# Designing a minibinder against a Veillonella XRE family regulator

The target is an XRE family transcriptional regulator from Veillonella, and the sequence used may be a single domain of it. Its binding site is mostly helical, with hydrophobic side chains set among glutamates and lysines.

Target sequence: MPLKPLDKIFEKDRNNPTLTESYLEEKAKLENALAVLKAREAAGLTQRDLAKKSGVPQSTIARIEKGANTSLSTMCKIAFALDKQVKISLV

Starting 90-residue binder: MSEEEKDEGAFRAFLFKLREYPEDGVYIVRYFAERVVNSPKRRKYFKKLMKKYPDEKEELKKAIEELKKTEEYKDLENNEDYKELLKLLQ

A model of the two together, with the target as the first chain:
């Protein structure tokens, strides 16, 4: 089964390491934000509901869903509140 | 890393996710809209990016037209950040 093609934008920018780093960082932030947003909405929880359940401030959850950096500890609290686990993979 | 480099990186990440995971398109577009309308400075950078990447601009417009065909689009169509993104994309 063929893997999805690598991002052609990434290949095009190989000779610009600062832009490549920015792309990869923003990709990770977007993926993290979507994971939290989708899991929270699937659980039928508002950001305030998740804050109460996880012990993470609502403003922190809001910022994570907008792409802010976060810690593994915070992600684990959020994941636990949503009956999920954090999986880390370096590819 | 400059704010412009971060915004360009974010735009590229956004397009990648939209291309590869169209089933998440409503979430991806909502996320990006929030980022783009965040400040006058980011709105200005987005307009510059659309001039710099006209093919990608058209790709985004086509992706939005495909999202309009989905049930999930009803959750996006009245979102204020999304409406503002559409104005900037004109």
């Amino acid at each position: 089964m063929p893997l999805k093609p690598l991002d052609k934008i990434f290949e095009k920018d190989r000779n610009n390491p600062t832009l490549t780093e920015s792309y990869l960082e923003e990709k990770a932030k977007l993926e993290n934000a979507l994971a939290v947003l989708k899991a929270r909405e699937a659980a039928g929880l508002t950001q305030r509901d998740l804050a109460k359940k996880s012990g993470v401030p609502q403003s922190t959850i809001a910022r994570i869903e907008k792409g802010a950096n976060t810690s593994l500890s915070t992600m684990c609290k959020i994941a636990f509140a949503l009956d999920k686990q954090v999986k880390i993979s370096l590819v | 890393m400059s704010e412009e480099e971060k915004d360009e990186g974010a735009f590229r990440a956004f397009l990648f996710k939209l291309r590869e995971y169209p089933e998440d398109g409503v979430y991806i577009v909502r996320y990006f809209a929030e980022r783009v309308v965040n400040s006058p400075k980011r709105r200005k950078y987005f307009k510059k990016l659309m001039k710099k990447y006209p093919d990608e601009k058209e790709e985004l417009k086509k992706a939005i037209e495909e999202l309009k065909k989905t049930e999930e689009y009803k959750d996006l169509e009245n979102n204020e950040d999304y409406k503002e993104l559409l104005k900037l994309l004109q």

The binder meets the site mainly through helices 1 and 2. All structures here, and all verdicts on binding, are computed rather than measured. Each trial edits the parent, the best design so far, and is compared with it. Edited residues always belong to the binder.

## Helices 1 and 2 and their neighboring loops

Trial 1. What happens with Glu20→Thr in helix 1 and Glu34→Lys in helix 2?

Result: Predicted affinity decreases, and the parent stays. Glu20 only grazes target Pro5, as Glu34 does target Lys66. The edited binder cannot be placed reliably, so its contacts are unknown. Lys34 might repel target Lys66, but either edit could be responsible.

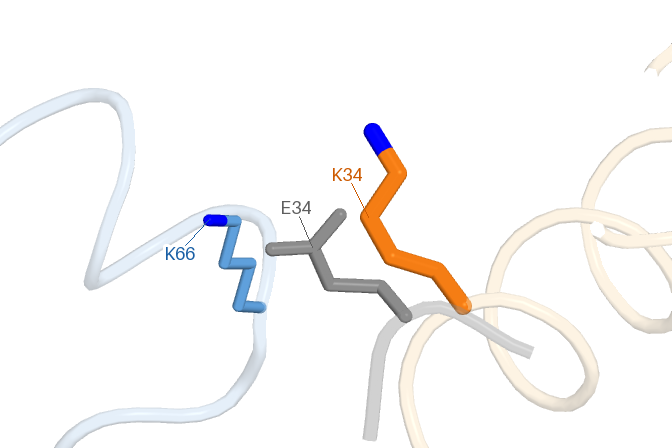
Glu34→Lys beside target Lys66, with the old side chain gray, the new one orange and the target blue. Each close-up shows one of several predicted models, with close polar atoms joined by dashes; some don't hold up in repeat predictions, and the text doesn't count them.

Trial 2. How do Glu8→Ser, Ala13→Glu and Lys17→His, all in helix 1, fare?

Result: The calculation disfavors them, and they are dropped. In the parent, Glu8 touches target Leu19, and Ala13 nestles against target Tyr23, Glu26 and Lys27. Lys17 lies against target Leu30 and forms a salt bridge with target Glu31. No dependable complex emerges for the variant, though an acid beside target Glu26 is one plausible cost.

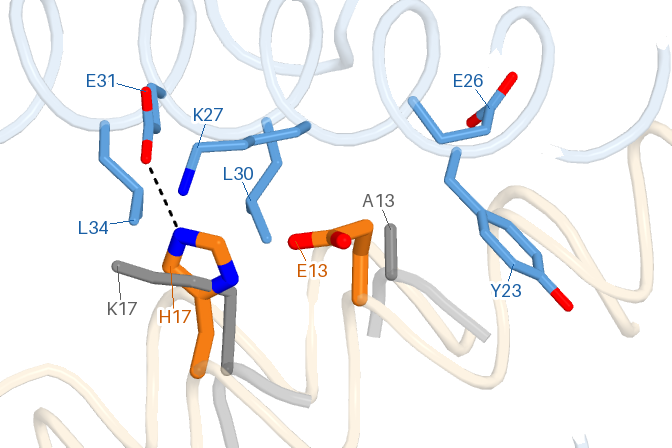
Ala13→Glu and Lys17→His, with target Tyr23, Glu26, Lys27, Leu30 and Glu31.

Trial 3. What about Arg12→Asn and Glu20→Trp in helix 1, with Tyr21→Glu in the following loop?

Result: By the model, this design is less likely to bind, so it is discarded. Its placement is uncertain. Arg12 seems to have the most to lose, since it covers target Ile9, Leu19 and Tyr23 and pairs with target Asp13, while Glu20 and Tyr21 hardly engage the target. The trial does not separate the edits, however.

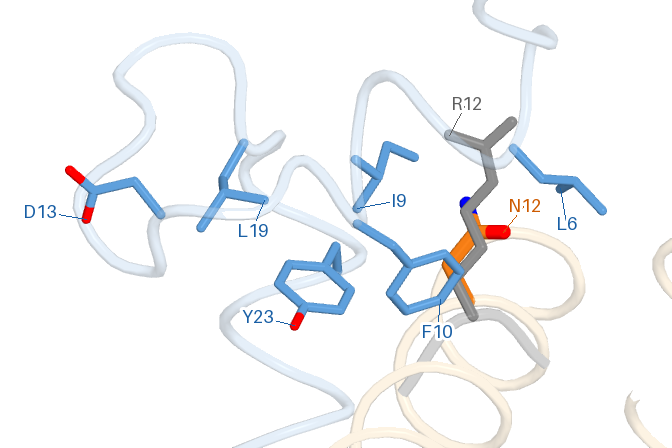
Arg12→Asn among target Ile9, Phe10, Asp13, Leu19 and Tyr23.

Trial 4. What does Glu34→Asn in helix 2 do alone?

Result: Computed binding goes up, and the edit is kept. Where glutamate only brushes target Lys66, asparagine rests against it. Elsewhere, binder Phe11 gains contact with target Phe10. An acid might seem the natural partner for lysine, but the parent has no salt bridge here, and the shorter, neutral amide apparently fits better.

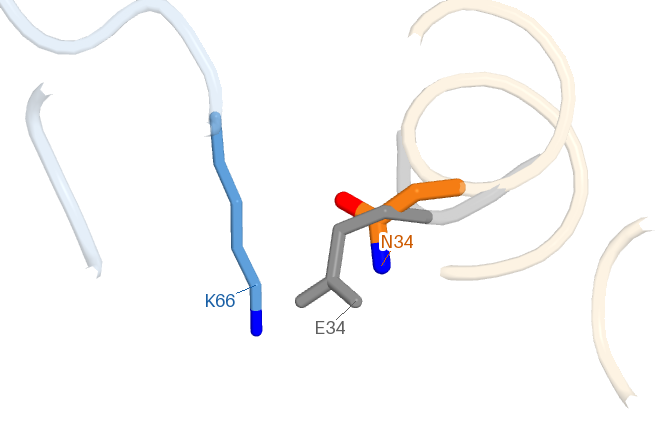
Glu34→Asn next to target Lys66.

Trial 5. What follows from the loop edits Met1→Glu and Tyr53→Trp, together with Phe16→Tyr in helix 1?

Result: The set is expected to hurt and is not kept. Position 1 loses its hold on target Thr18, Glu21 and Ser22, and position 53 lets go of target Ile9 and Phe10. Tyr16 retains phenylalanine's contact with target Lys27 but not Lys4. Binder Glu8, Phe11 and Glu56 also lose contacts, suggesting a general loosening around target Ile9, Phe10 and Leu19.

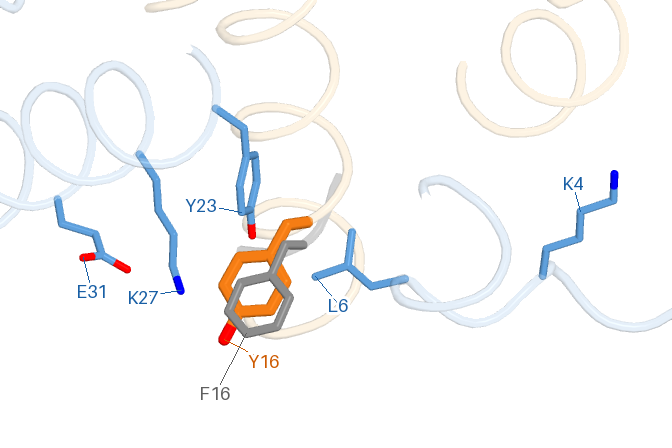
Phe16→Tyr, with target Lys4, Tyr23 and Lys27.

Trial 6. How does the design respond to Asp24→Trp, in the loop before helix 2?

Result: Predicted affinity decreases sharply, so Asp24 stays. The aspartate sits against target Lys38 and forms a salt bridge with it. Tryptophan cannot supply that charge and may be too bulky, though the variant yields no trustworthy structure in which to check.

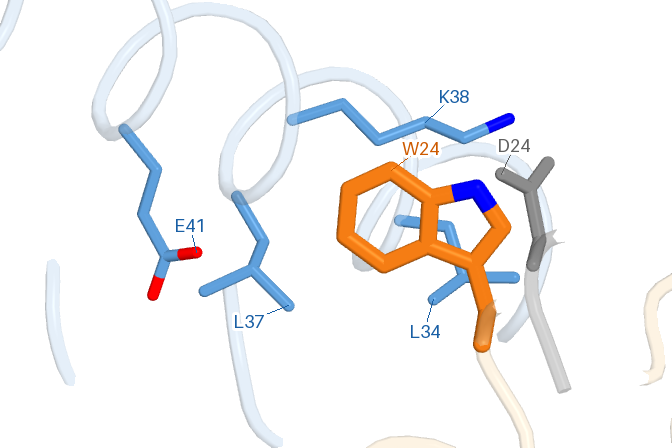
Asp24→Trp near target Leu34, Leu37, Lys38 and Glu41.

## Helix 1 and the surface around target Tyr23

Trial 7. What is the effect of pairing Phe16→Tyr with Lys17→Ser in helix 1?

Result: The calculation favors the pair, and both enter the parent. Phe16's contacts with target Lys4 and Lys27 give way to Tyr16's with target Ile9 and Tyr23, including a hydrogen bond to the Ile9 backbone. Ser17 still touches target Leu30 but gives up the salt bridge to Glu31.

Nearby, binder Tyr21 now hydrogen-bonds to target Glu31, and binder Glu20 pairs with target Lys27, although it also approaches the like charge of Glu31. Binder Met1 loses target Thr18. The new polar contacts may outweigh the lost bridge. Neither edit earns sole credit, and Phe16→Tyr also belongs to the disfavored set in trial 5.

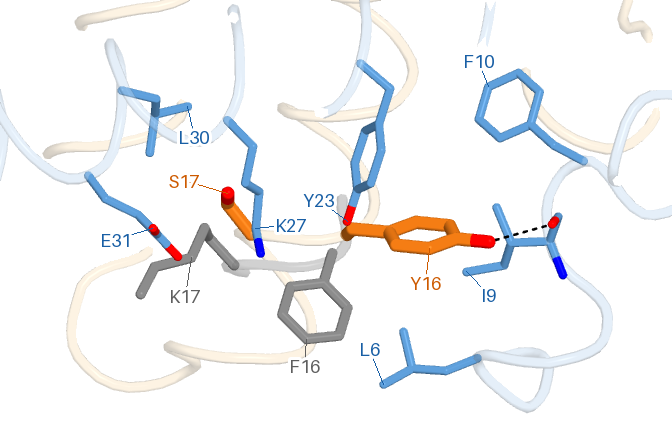
Phe16→Tyr and Lys17→Ser, with target Ile9, Tyr23, Lys27, Leu30 and Glu31.

Trial 8. How do Met1→Pro at the N-terminus and Lys6→Arg and Arg12→Leu in helix 1 perform?

Result: Predicted affinity increases, and all three are carried forward. Pro1 keeps methionine's contacts with target Glu21 and Ser22. Lys6 only skims the surface, whereas Arg6 forms salt bridges with target Glu25 and Glu26, despite lying near target Lys29. Leu12 keeps arginine's contacts with target Phe10, Leu19 and Tyr23 and adds Ile9, while binder Phe11, Leu15 and Glu56 lose touch with target Phe10. Leucine plausibly suits this hydrophobic patch, but its share of the gain is unknown.

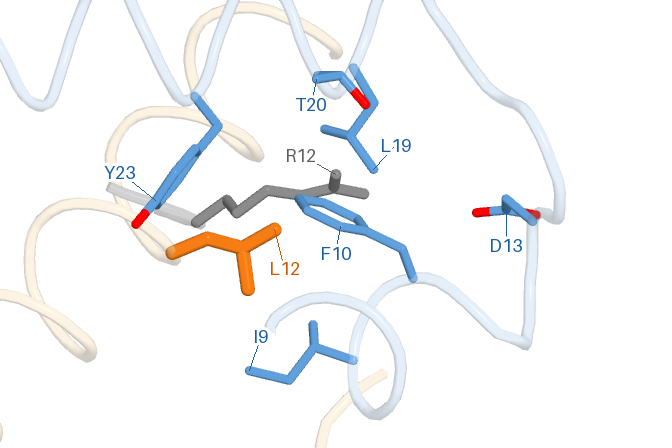
Arg12→Leu among target Ile9, Phe10, Leu19 and Tyr23.

Trial 9. What comes of Gly9→Met and Ala13→Arg in helix 1, plus Glu59→Trp in helix 4?

Result: Computed binding goes down steeply, and the parent stands. Met9 rests on target Phe10, Ser22 and Tyr23, where glycine makes only glancing contacts, and Trp59 newly reaches target Met1 and Leu3. Arg13 hydrogen-bonds to target Tyr23 but brings positive charge beside target Lys27. Binder Glu8 and Leu12 lose target Leu19, and Tyr16 trades target Tyr23 for Leu3 and Lys4. The added bulk may displace contacts worth more than those it creates.

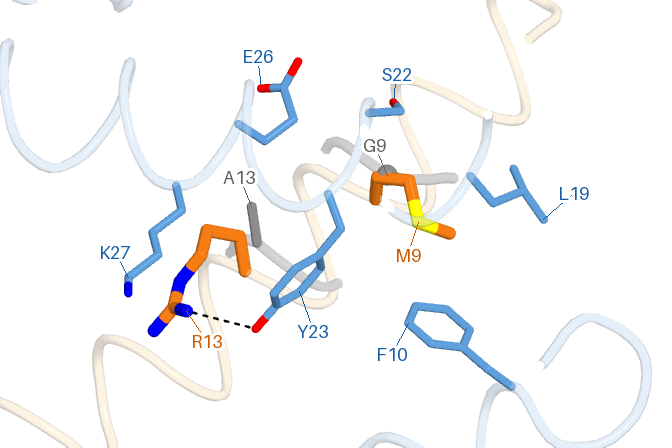
Ala13→Arg and Gly9→Met, with target Phe10, Ser22, Tyr23, Glu26 and Lys27.

Trial 10. What if Ala13→Lys and Leu15→Phe in helix 1 accompany Tyr31→Arg in helix 2?

Result: The model finds the design far less likely to bind, and it is set aside. Lys13 keeps alanine's neighbors but puts a like charge near target Lys27. Phe15 loses leucine's faint contact with target Ile9. Tyr31 spans target Leu30, Ala33, Lys66 and Gly67 and hydrogen-bonds to the Leu30 backbone, whereas Arg31 holds only Lys66, bonding to its backbone. Both repulsion and lost ring packing could contribute.

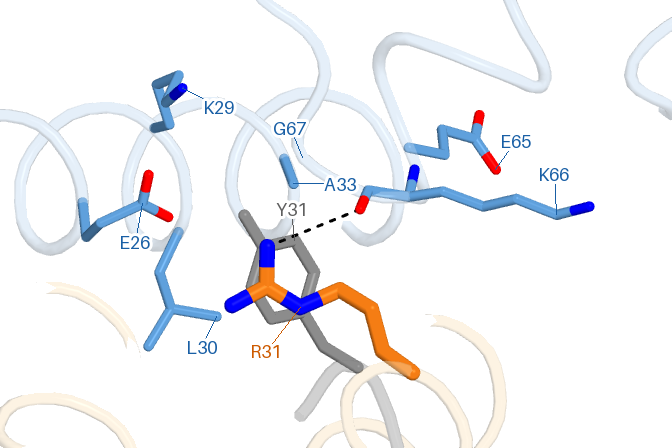
Tyr31→Arg, with target Leu30, Ala33, Lys66 and Gly67.

Trial 11. How does Ala13→Phe fare by itself?

Result: It is strongly disfavored by the calculation, so Ala13 remains. The ring keeps target Tyr23, Glu26 and Lys27 and adds Leu30. Binder Tyr21 and Tyr27 gain contacts too, but Ser17 loses target Leu30, Ile28 loses target Leu34, and Tyr27 loses its hydrogen bond to target Glu41. Since phenylalanine is uncharged, size is the likely problem: a small residue here may let both helices seat properly.

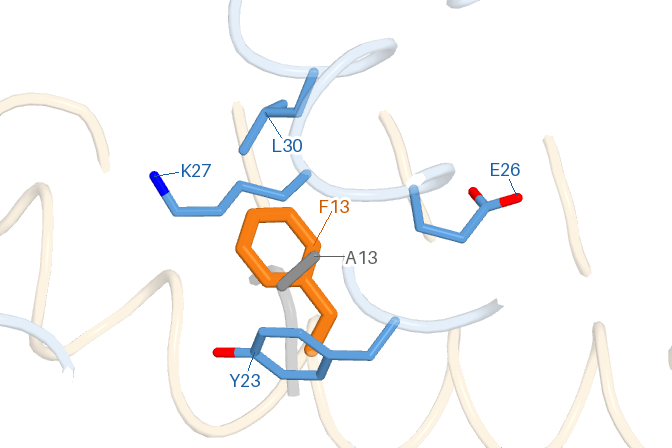
Ala13→Phe against target Tyr23, Glu26, Lys27 and Leu30.

Trial 12. What does Tyr16→Asn in helix 1 change?

Result: Predicted affinity is about the same, and the parent keeps Tyr16. In this parent, tyrosine leans on target Tyr23. Asparagine preserves that contact, adds a hydrogen bond to it and touches target Lys27, perhaps making up for the missing ring.

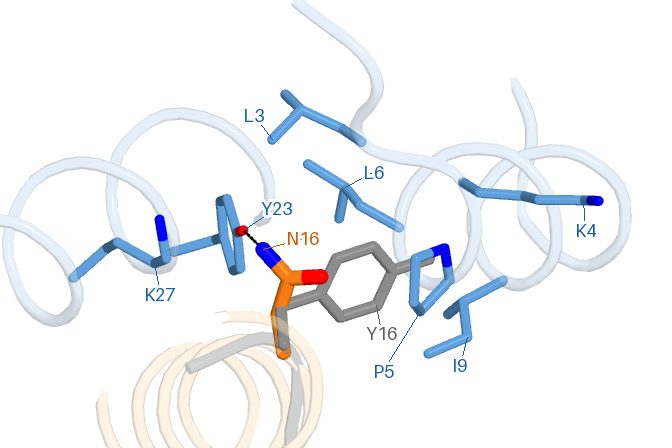
Tyr16→Asn, with target Ile9, Tyr23 and Lys27.

## Around target Glu26 and Lys27

Trial 13. What is the outcome of Arg6→Tyr and Arg19→Glu in helix 1?

Result: Computed binding holds roughly level, and neither edit is adopted. Tyr6 replaces the salt bridges with packing against target Ser22, Glu25 and Glu26 and a hydrogen bond to Glu25. Glu19 gives up a marginal contact with target Ile9. Binder Leu12 loses target Phe10, and Tyr31 loses its backbone hydrogen bond. Position 6 apparently does not require a positive charge.

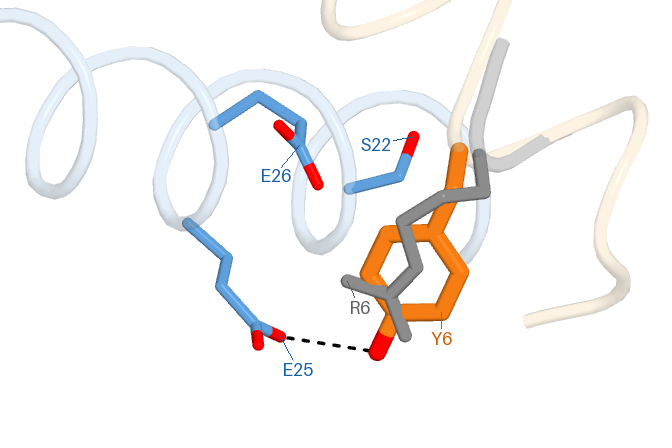
Arg6→Tyr beside target Ser22, Glu25 and Glu26.

Trial 14. What happens with Arg35→Gly in helix 2?

Result: The edit is expected to make little difference, and the parent is retained. Arginine's salt bridge to target Glu26 disappears, and glycine makes no lasting contact. The bridge may be dispensable because binder Arg6 pairs with the same glutamate.

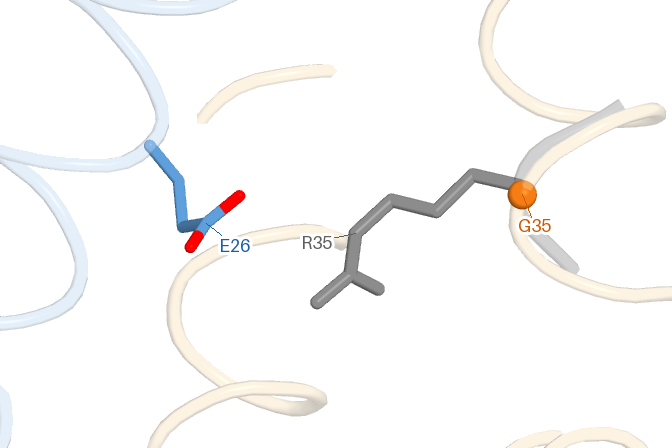
Arg35→Gly near target Glu26.

Trial 15. How do Ala13→Trp in helix 1 and the loop edit Tyr53→Ala work together?

Result: They are expected to hurt badly and are dropped. The model cannot settle on a placement. Tryptophan probably overfills alanine's space against target Tyr23, Glu26 and Lys27, in line with trial 11, but removing the ring that touches target Ile9 may also matter.

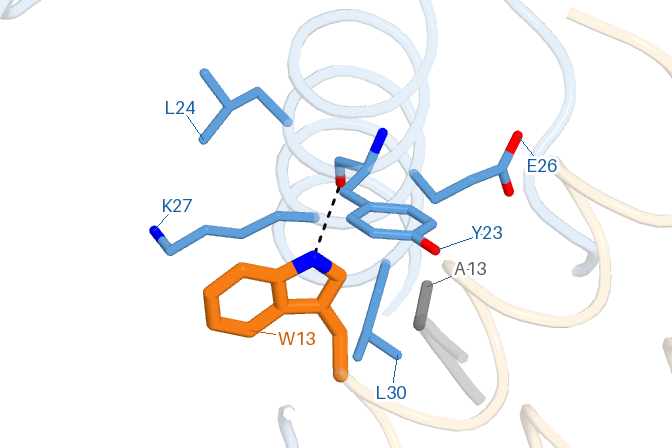
Ala13→Trp, with target Tyr23, Glu26, Lys27 and Leu30.

Trial 16. What about Glu20→Ile in helix 1 with the loop edit Tyr53→Ile?

Result: Computed binding goes down, leaving the parent unchanged. Ile20 forfeits the salt bridge to target Lys27 and scarcely reaches target Glu31. Ile53 loses target Ile9, and binder Leu12 loses target Phe10 and Leu19. Any relief from removing an acid near target Glu31 seems too small to offset these losses.

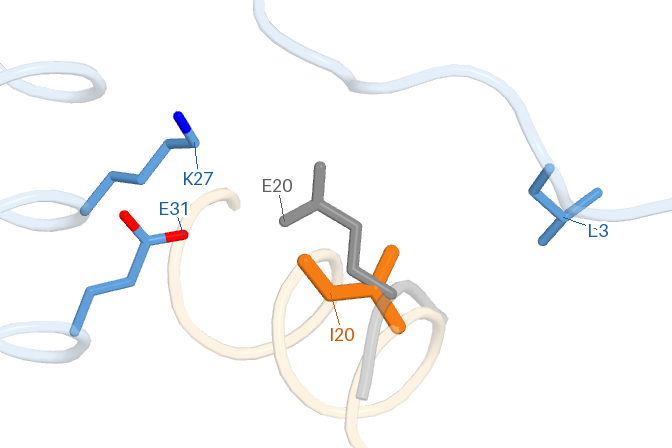
Glu20→Ile, with target Leu3, Lys27 and Glu31.

## The aromatic face of helix 2

Trial 17. What do Tyr27→Phe and Tyr31→His do?

Result: Predicted affinity decreases greatly, and both tyrosines stay. Phe27 keeps target Leu34 and Leu37 and adds Ala33, but without a hydroxyl it loses the hydrogen bond to target Glu41. His31 still touches target Leu30 and Lys66, but loses Ala33, Gly67 and the bond to the Leu30 backbone. The salt bridges from binder Glu20 and Arg35 also vanish. Tyrosine's combination of ring and hydroxyl appears valuable, though neither position is tested alone.

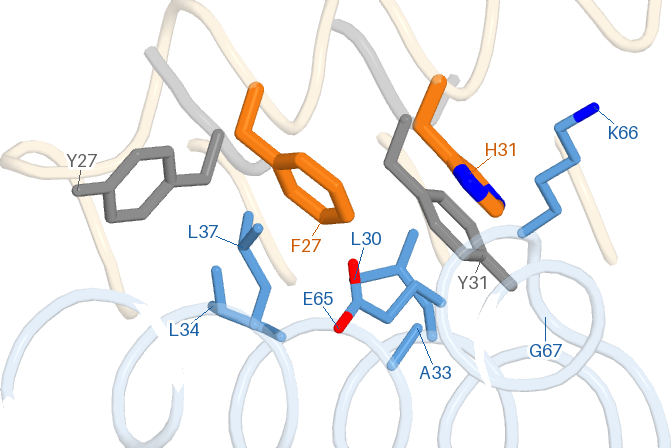
Tyr31→His and Tyr27→Phe, with target Leu30, Ala33, Leu34, Leu37 and Lys66.

## The whole interface

The best design is the one from trial 8, which the model finds far more likely to bind than the start. It carries Met1→Pro, Lys6→Arg, Arg12→Leu, Phe16→Tyr, Lys17→Ser and Glu34→Asn, and its interface is predicted with confidence.

Final sequence: PSEEERDEGAFLAFLYSLREYPEDGVYIVRYFANRVVNSPKRRKYFKKLMKKYPDEKEELKKAIEELKKTEEYKDLENNEDYKELLKLLQ

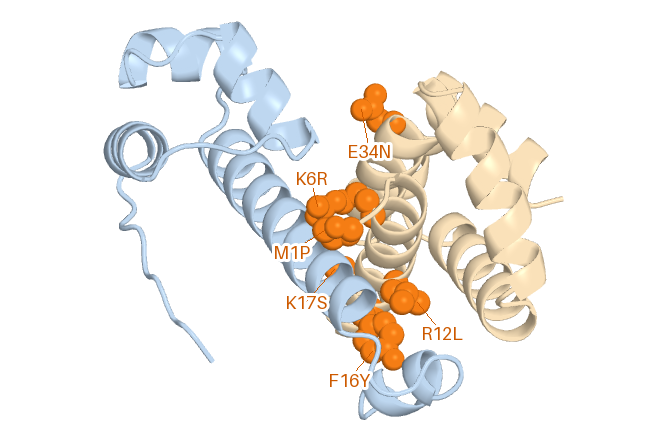
The final complex, with the target pale blue, the binder pale orange and side chains that differ from the start as orange spheres.

On helix 1, the predictions favor a small residue, alanine, at position 13, facing target Tyr23, Glu26 and Lys27. With support only from combined edits, they also favor leucine at 12 in the hydrophobic patch, serine at 17 beside target Leu30, and glutamate at 20 opposite target Lys27. Further along, they favor aspartate at 24 for target Lys38, tyrosines at 27 and 31 that both pack and hydrogen-bond, and neutral asparagine at 34 against target Lys66. Tyr53 may be worth keeping, although it is never edited alone.

The calculation tolerates arginine or tyrosine at binder position 6, tyrosine or asparagine at 16, and the loss of Arg35. It argues against bulky or charged residues at 13, tryptophan at 24, and replacing the helix 2 tyrosine pair. Above all, it disfavors bulk that wins new contacts at the expense of those already seating the two helices.